# A nanobody against a bacterial CRM domain

The target is a CRM domain-containing protein from Bacillota, or possibly one domain of it. CRM domains are small RNA-binding modules.

Target sequence: MLNNQDKKYLRGLAQNLSPLVQIGKSGLSMNVYDTLDTALEAHELVKVNLLKTAPLETREAAIECAANTHAEVVHIVGRTFILYRRSKENKLGLKK

Starting nanobody (VHH) sequence: EVQLVESGGGVVQPGGSLRLSCAASGFTFSLFIMYWYRQAAGIERELIASIIPNGGTRYVDSVKGRFTISRDNSENTMYLQMNSLRAEDTGLYYCAAVDVSGGTLNADDDYDYWGQGTLVTVSS

In silico complex, binder last:
Amino acid sequence: MLNNQDKKYLRGLAQNLSPLVQIGKSGLSMNVYDTLDTALEAHELVKVNLLKTAPLETREAAIECAANTHAEVVHIVGRTFILYRRSKENKLGLKK
Amino acid sequence: EVQLVESGGGVVQPGGSLRLSCAASGFTFSLFIMYWYRQAAGIERELIASIIPNGGTRYVDSVKGRFTISRDNSENTMYLQMNSLRAEDTGLYYCAAVDVSGGTLNADDDYDYWGQGTLVTVSS
């Protein structure tokens, strides 16, 4: 689990991220989780955009996506949320 | 031109095994999420297994423990090992692919590429 210092650091990094993953009208699915797993392994820190056509709320999407990808929610802003998961390479270098 | 070609389908008795292959060309295979779908007569396609670029896998409950998805990036090929086959596994098996190397990724069920399918028949 991320401590408060790590969350603050990750939120700072995320300010300059563009959304890498979009969730649209199909909502949450195995495809969403597979896409997130791929993005999280490659980048560790992923900003997700929930399109207006999506049939669920941002907080719900963040919680479900984090649970299904074993990631942590770093931040929720508007219709976006930011997930973090340590990759095999530990690219961001955070402590376990 | 991008192509996905399935092979390895056939007729098998219940309890038997088959190994399907999905040969890919025309794209950087290692950067794609690969999927197996199946379609029985009269119903919609069903996603059954997926494998992401780093090798992580997901399965639907009906095939967990019986099917194994794998990929060989050096051969640009995805596989589905199907064991303990049942009559309800009969159907047309498709592979599909999604490019995850680009900028913003659309996570809806809009796949970039589909194969034509290979038929699996499980009958006594």

Residues are numbered sequentially along each chain, not by an antibody scheme. The target's site combines a helical face from Met30 to Glu41, bearing the acidic Asp34 and Asp37, with a short strand at Val21 and Gln22 and its flanking loops. Leu51, Asn68 and Thr69 complete it.

In the starting nanobody, CDR1 and CDR2 meet the helix, while CDR3 runs along the strand and reaches both the helix and the Gly24–Ser26 loop. Each variant is made from the incumbent, the best design so far, and compared with it. All structures and effects on binding are computed, not measured.

## The acidic helix and the Gly24 loop

Variant 1 combines I52L, R58H and G102E and is predicted to impair binding. In the incumbent, binder Arg58 forms salt bridges with target Asp34 and Asp37, lies against Met30 and Tyr33, and hydrogen-bonds to the Asn68 backbone. Binder Ile52 touches the same aspartates, while Gly102 has no steady partner. The variant cannot be placed reliably. A shorter, mostly neutral histidine probably cannot replace arginine here, although that substitution is not isolated.

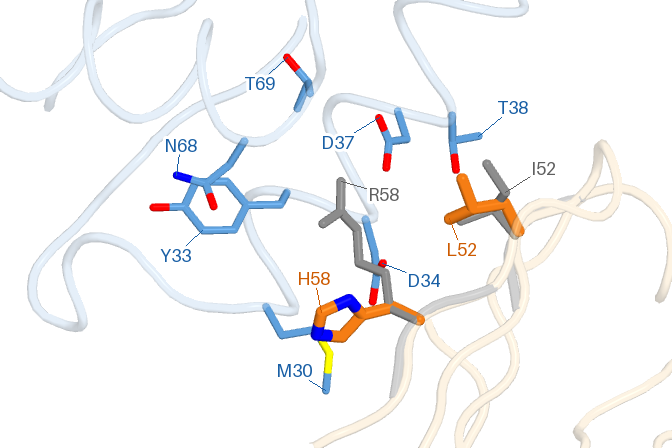
R58H and I52L, laid onto the incumbent's pose near target Met30, Tyr33, Asp34 and Asp37, with old side chains gray, new ones orange and target residues blue. Only one of the repeated predictions is pictured each time, with dashes for its possible hydrogen bonds; some don't hold up in repeat predictions, and the text doesn't count them.

Variant 2, D108E, leaves predicted binding about the same. Binder Asp108 touches target Gly24 and Ser26 and hydrogen-bonds to the Gly24 backbone. The longer glutamate adds hydrogen bonds to the Lys25 and Ser26 backbone and to the Ser26 side chain. These bring no evident benefit, perhaps because they merely replace bonds to water, and the substitution is not kept.

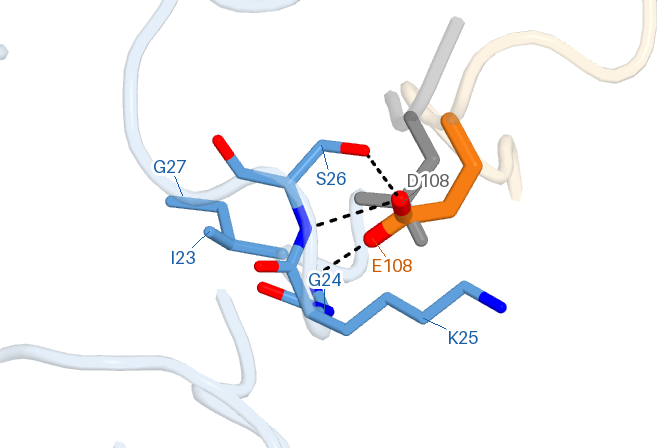
D108E beside target Gly24, Lys25 and Ser26.

With Y35V, R58K and L105I, variant 3 comes out behind in the prediction. Beforehand, binder Tyr35 rests on target Asn31, Leu105 pairs with the strand and touches target Thr35, and Arg58 spans the aspartates. The new contacts are uncertain. Lysine keeps the charge but lacks arginine's broad guanidinium group, and valine has much less reach than tyrosine, so either could contribute.

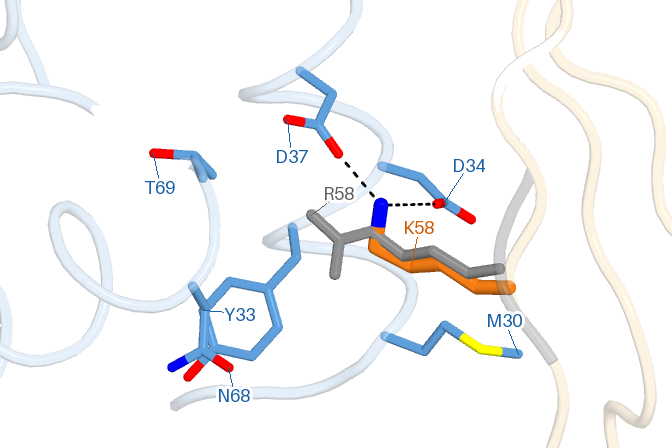
R58K near target Met30, Tyr33, Asp34, Asp37 and Asn68.

## The strand edge and the neighboring helix

Variant 4 introduces L105I, N106Y and A107V and is predicted to improve binding, becoming the incumbent. The backbone hydrogen bonds persist, from binder position 105 to target Leu20 and Gln22 and from position 107 to Gln22. Where binder Asn106 only grazes Gln22, tyrosine lies against both it and target Leu51. Binder Val107 keeps alanine's contact with target Val32 and adds Asn31 and Thr35, while Asp108 ceases to rest against target Ser26.

Fuller packing plausibly explains the gain, along with the preference of β-branched isoleucine and valine for an extended backbone. No single substitution can be credited.

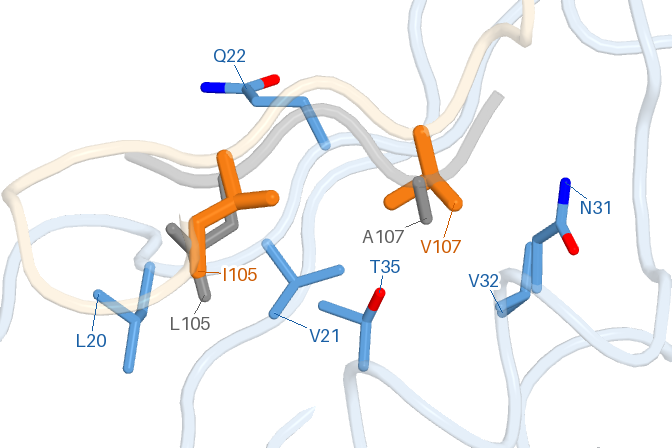
A107V and L105I among target Leu20, Gln22, Asn31, Val32 and Thr35.

For variant 5, with Y35F, R58K and G102L, the predicted effect is strongly negative. The binder loses the Tyr35 hydroxyl near target Asn31, again trades away the arginine that bridges Asp34 and Asp37, and gains bulk at a glycine that skims Leu20. No dependable complex emerges. Suspicion falls on R58K, though both variants carrying it also alter position 35.

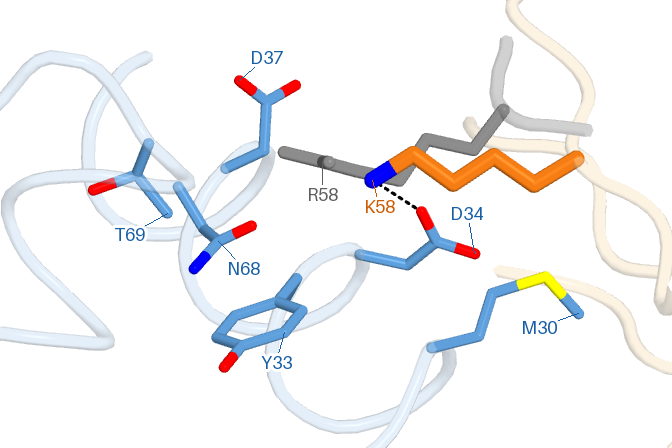
R58K facing target Asp34 and Asp37, with Met30, Tyr33 and Asn68 nearby.

Variant 6, carrying I52T, I105Y and D112P, is predicted to bind worse. In the incumbent, binder Ile52 meets the target aspartates, Ile105 sits against target Thr35, and Asp112 makes no lasting contact. The variant's geometry is unresolved. Tyrosine may be too large beside the paired strand, or proline may distort CDR3.

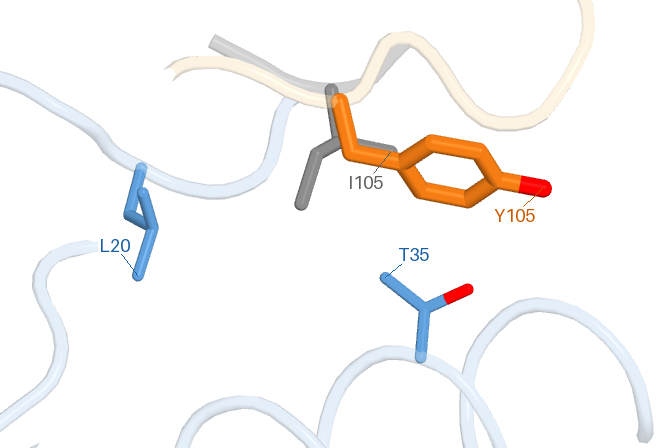
I105Y near target Leu20 and Thr35.

Together, S50V, P53Q and Y106F make variant 7, which is computed to be highly unfavorable. Binder Ser50 ordinarily hydrogen-bonds to target Asp34, Pro53 touches Thr38, and Tyr106 covers Gln22 and Leu51. There is no trustworthy structure of the variant, but phenylalanine preserves the ring whereas valine cannot supply serine's hydrogen bond. S50V is thus a reasonable suspect, with P53Q also possible.

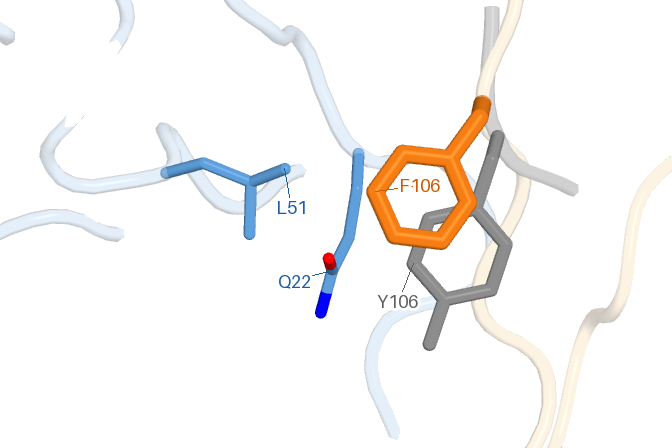
Y106F beside target Gln22 and Leu51.

## Polar contacts at the loop and the aspartates

Variant 8 tries D108E on the newer incumbent, and the predicted effect is neutral. Here binder Asp108 touches target Gly24 and hydrogen-bonds to the backbone of Lys25 and Ser26, while glutamate retains only the Gly24 contact. The same substitution has now both added and removed hydrogen bonds without consequence, suggesting that these bonds matter little. The incumbent stays.

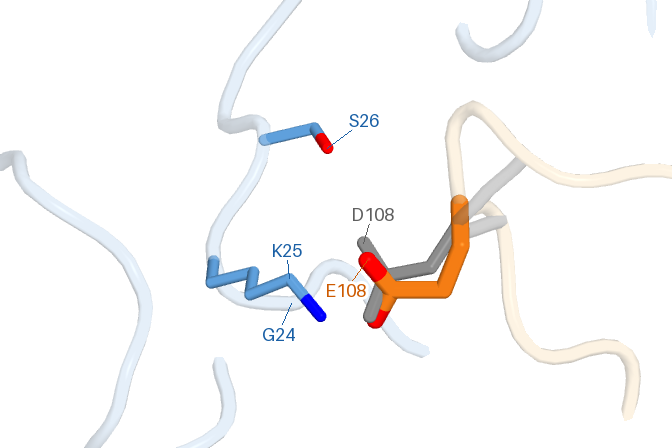
D108E at the target loop of Gly24, Lys25 and Ser26.

S50G, the sole substitution in variant 9, is predicted to impair binding severely. Glycine removes the binder hydroxyl that bonds to target Asp34, and the nanobody no longer takes up a well-defined position. This isolates Ser50 as important and fits the result with valine. The hydrogen bond is the likely reason, although added backbone flexibility may contribute.

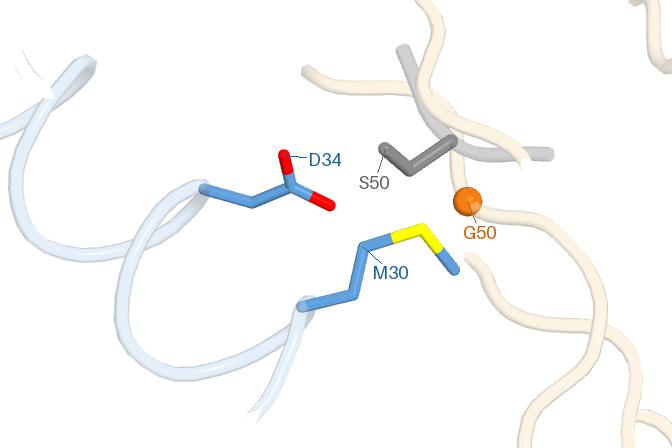
S50G near target Met30 and Asp34.

Variant 10, G56K, comes out level in the prediction and is not kept. Binder Gly56 has no steady partner, whereas lysine reaches target Asp37 and forms a salt bridge. It also approaches the positive target Arg85. That repulsion, or the cost of ordering a flexible side chain, may cancel the attraction.

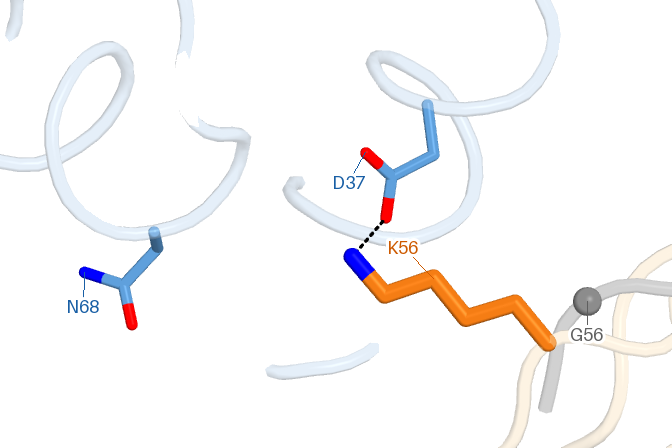
G56K near target Asp37 and Asn68.

## Side chains along the strand and the helical face

In variant 11, V107F is computed to be unfavorable. Binder Val107 nestles against target Asn31, Val32 and Thr35 while its backbone pairs with Gln22. With phenylalanine, the arrangement becomes uncertain. A space that accepts alanine and valine probably cannot hold an aromatic ring without disturbing the strand pairing.

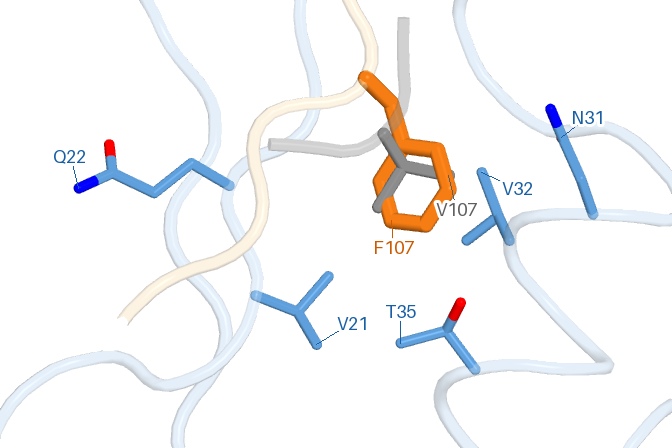
V107F among target Val21, Gln22, Asn31, Val32 and Thr35.

Variant 12 joins N54D, V100P and I105Y, and its predicted effect is negative. In the incumbent, binder Asn54 brushes target Glu41, Val100 rests on Thr38, and Ile105 lies along the strand. The new contacts cannot be read, and each change has a possible cost: like charges near Glu41, a constrained CDR3 backbone, or crowding near target Thr35.

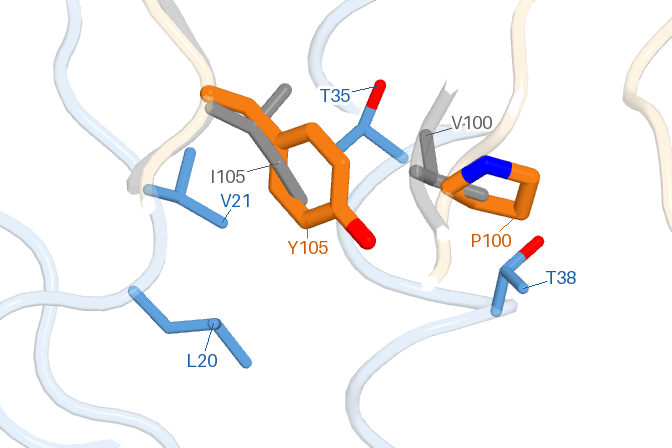
I105Y and V100P near target Leu20, Val21, Thr35 and Thr38.

P53Y, N54K and R58W put variant 13 far behind in the prediction. They replace the binder residues facing target Thr38, Glu41 and the aspartate pair, respectively, and no reliable arrangement results. Lysine could in principle complement Glu41, but tryptophan cannot form arginine's salt bridges. Every replacement of Arg58 has accompanied a predicted loss, though always alongside other substitutions.

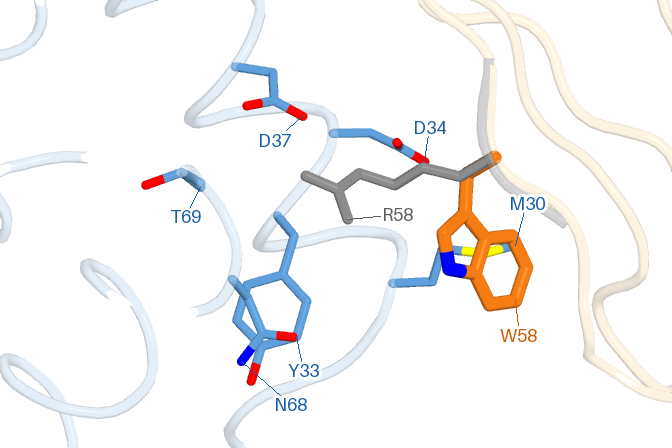
R58W laid onto the incumbent's pose near target Met30, Tyr33, Asp34 and Asp37.

Variant 14, with F32N, I52T and Y106L, is predicted to bind about as well as the incumbent, which stays. Binder position 32 has no steady target contact in either form. Thr52 keeps target Asp34 but gives up Asp37, and Leu106 keeps Gln22 but gives up Leu51. Neither lost contact appears essential, unless the substitutions offset one another.

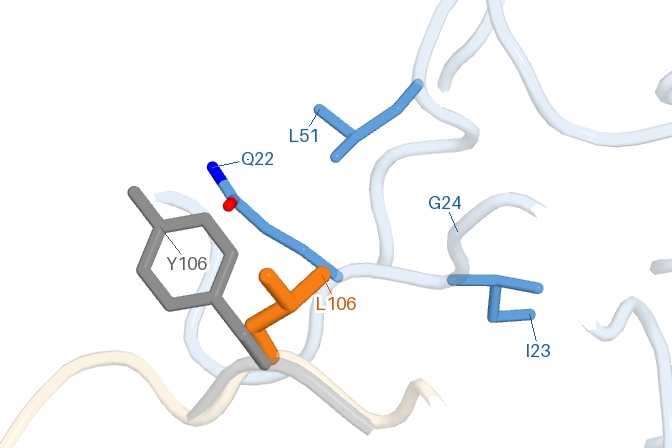
Y106L near target Gln22, Gly24 and Leu51.

## CDR3 on either side of the paired strand

Variant 15 makes the single substitution G103D and is predicted to bind far better, becoming the incumbent. Binder Gly103 only skims target Leu20, and aspartate makes similarly faint contact with Pro19 and Leu20. Elsewhere, binder Tyr35 gains a hydrogen bond to target Asn31, and Thr104 loses one to the Pro19 backbone. These contacts do not explain so large a gain. One possibility is that replacing glycine restricts CDR3 to shapes that suit the site.

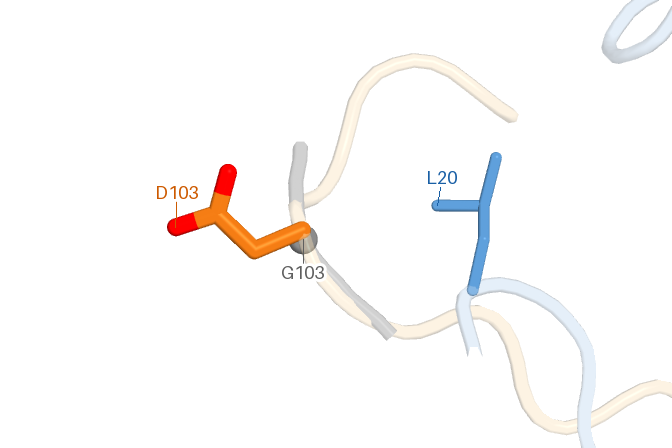
G103D beside target Leu20.

The combination of I52T, D108E and D112L in variant 16 is computed to be favorable, and all are carried forward. Binder Thr52 touches target Asp34, as isoleucine does in the preceding incumbent. Glu108 keeps the contact with target Gly24 and the bond to the Lys25 backbone but loses those to Ser26. Position 112 has no steady partner before or after.

The contacts offer no clear reason for the gain. Since I52T and D108E appear in earlier neutral variants, D112L is a candidate, but it is not tested alone and the background has changed.

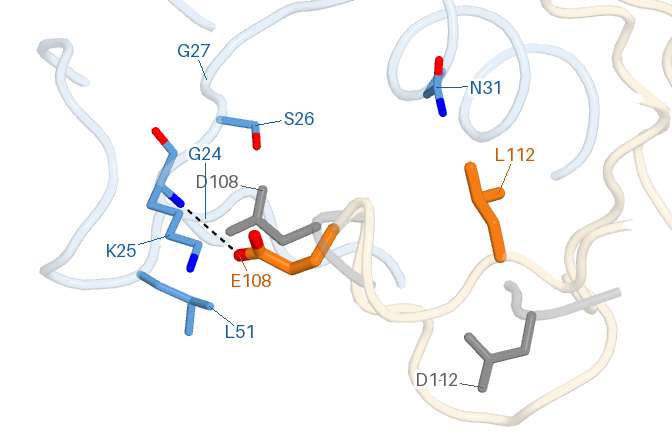
D108E and D112L with target Gly24, Lys25, Ser26 and Asn31.

Variant 17 carries T104L, I105L and E108Y and is predicted to bind much worse. Binder position 104 shifts from target Gln22 to Leu20. Leu105 still touches Thr35 and bonds to the Leu20 backbone, but loses its packing against Leu20 and its backbone bond to Gln22. Tyr108 lets go of the Gly24 loop, and the unchanged Tyr106 loses target Leu51. The pattern suggests that CDR3 partly peels away from the strand, with no one substitution identifiable as the cause.

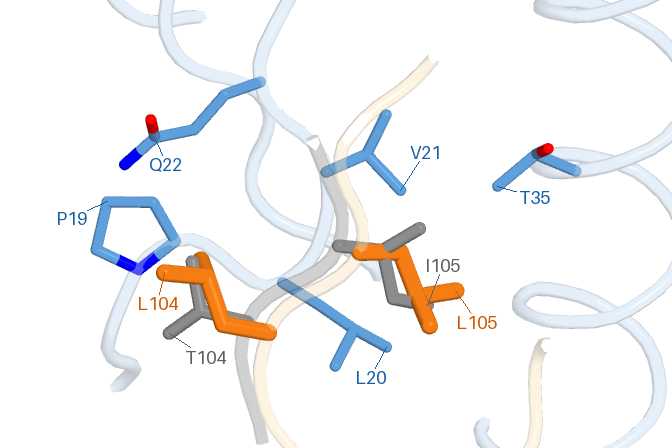
I105L and T104L along target Pro19 to Gln22, with Thr35 nearby.

For L112P alone, variant 18, the predicted effect is strongly negative. Binder Leu112 has no persistent target contact to lose, yet with proline the complex is poorly defined. Because both aspartate and leucine are accommodated, the cause probably lies in the backbone. Proline restricts rotation and lacks an amide hydrogen, so it could misdirect CDR3.

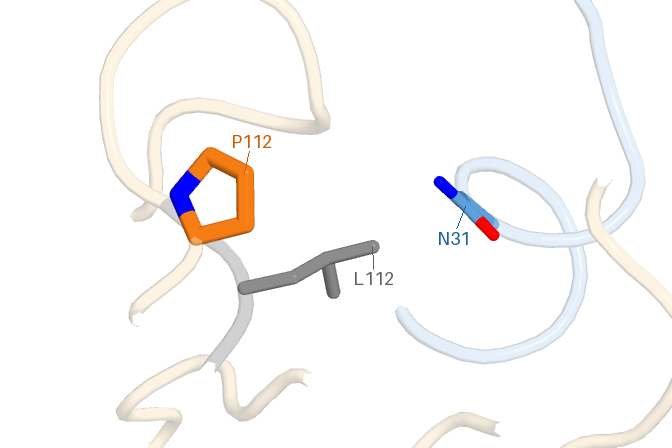
L112P shown with target Asn31.

With I33Y, I105Y and E108T, variant 19 comes out far behind in the prediction. In the incumbent, binder Ile33 lies against target Asp34 and Thr35, Ile105 against Leu20 and Thr35, and Glu108 against the Gly24 loop. The variant's placement is doubtful, but both tyrosines might crowd Thr35. This would fit the other variants containing Tyr105, although none isolates it.

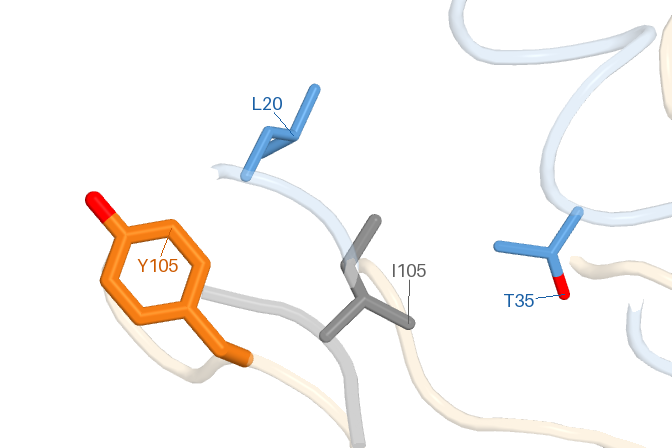
I105Y laid onto the incumbent's pose near target Leu20 and Thr35.

## The interface as a whole

The best design is variant 16, which differs from the start by I52T, G103D, L105I, N106Y, A107V, D108E and D112L. It is predicted to bind far better than the starting nanobody, and its interface is modelled with moderate confidence.

Final sequence: EVQLVESGGGVVQPGGSLRLSCAASGFTFSLFIMYWYRQAAGIERELIASITPNGGTRYVDSVKGRFTISRDNSENTMYLQMNSLRAEDTGLYYCAAVDVSGDTIYVEDDYLYWGQGTLVTVSS

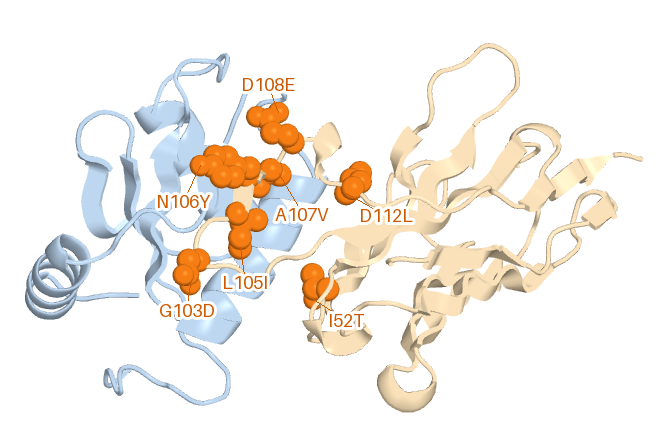
The final complex, with the target pale blue, the binder pale orange and side chains that differ from the start as orange spheres.

At the target's acidic helix, the predictions favor a small hydrogen-bond donor, serine, at binder position 50 and arginine at 58, where it engages both Asp34 and Asp37. The evidence is direct for Ser50 and circumstantial for Arg58. Binder Ile33, Tyr35, Leu47, Pro53 and Val100 supply the surrounding packing. Position 52 accepts isoleucine or threonine, and an extra positive charge at 56 brings no predicted benefit.

At the strand, they favor a CDR3 backbone paired with target Leu20 and Gln22, carrying compact β-branched side chains at binder positions 105 and 107. Tyrosine suits 106, where leucine also seems tolerated. On the flanks, aspartate is strongly preferred to glycine at 103, either acidic residue serves at 108, and leucine is accommodated at 112.

The predictions argue against removing the binder's Ser50 hydroxyl, placing phenylalanine at 107 or putting proline at 112. Less directly, they also disfavor replacing Arg58, placing tyrosine at 105, and combinations that pull CDR3 away from the target's strand.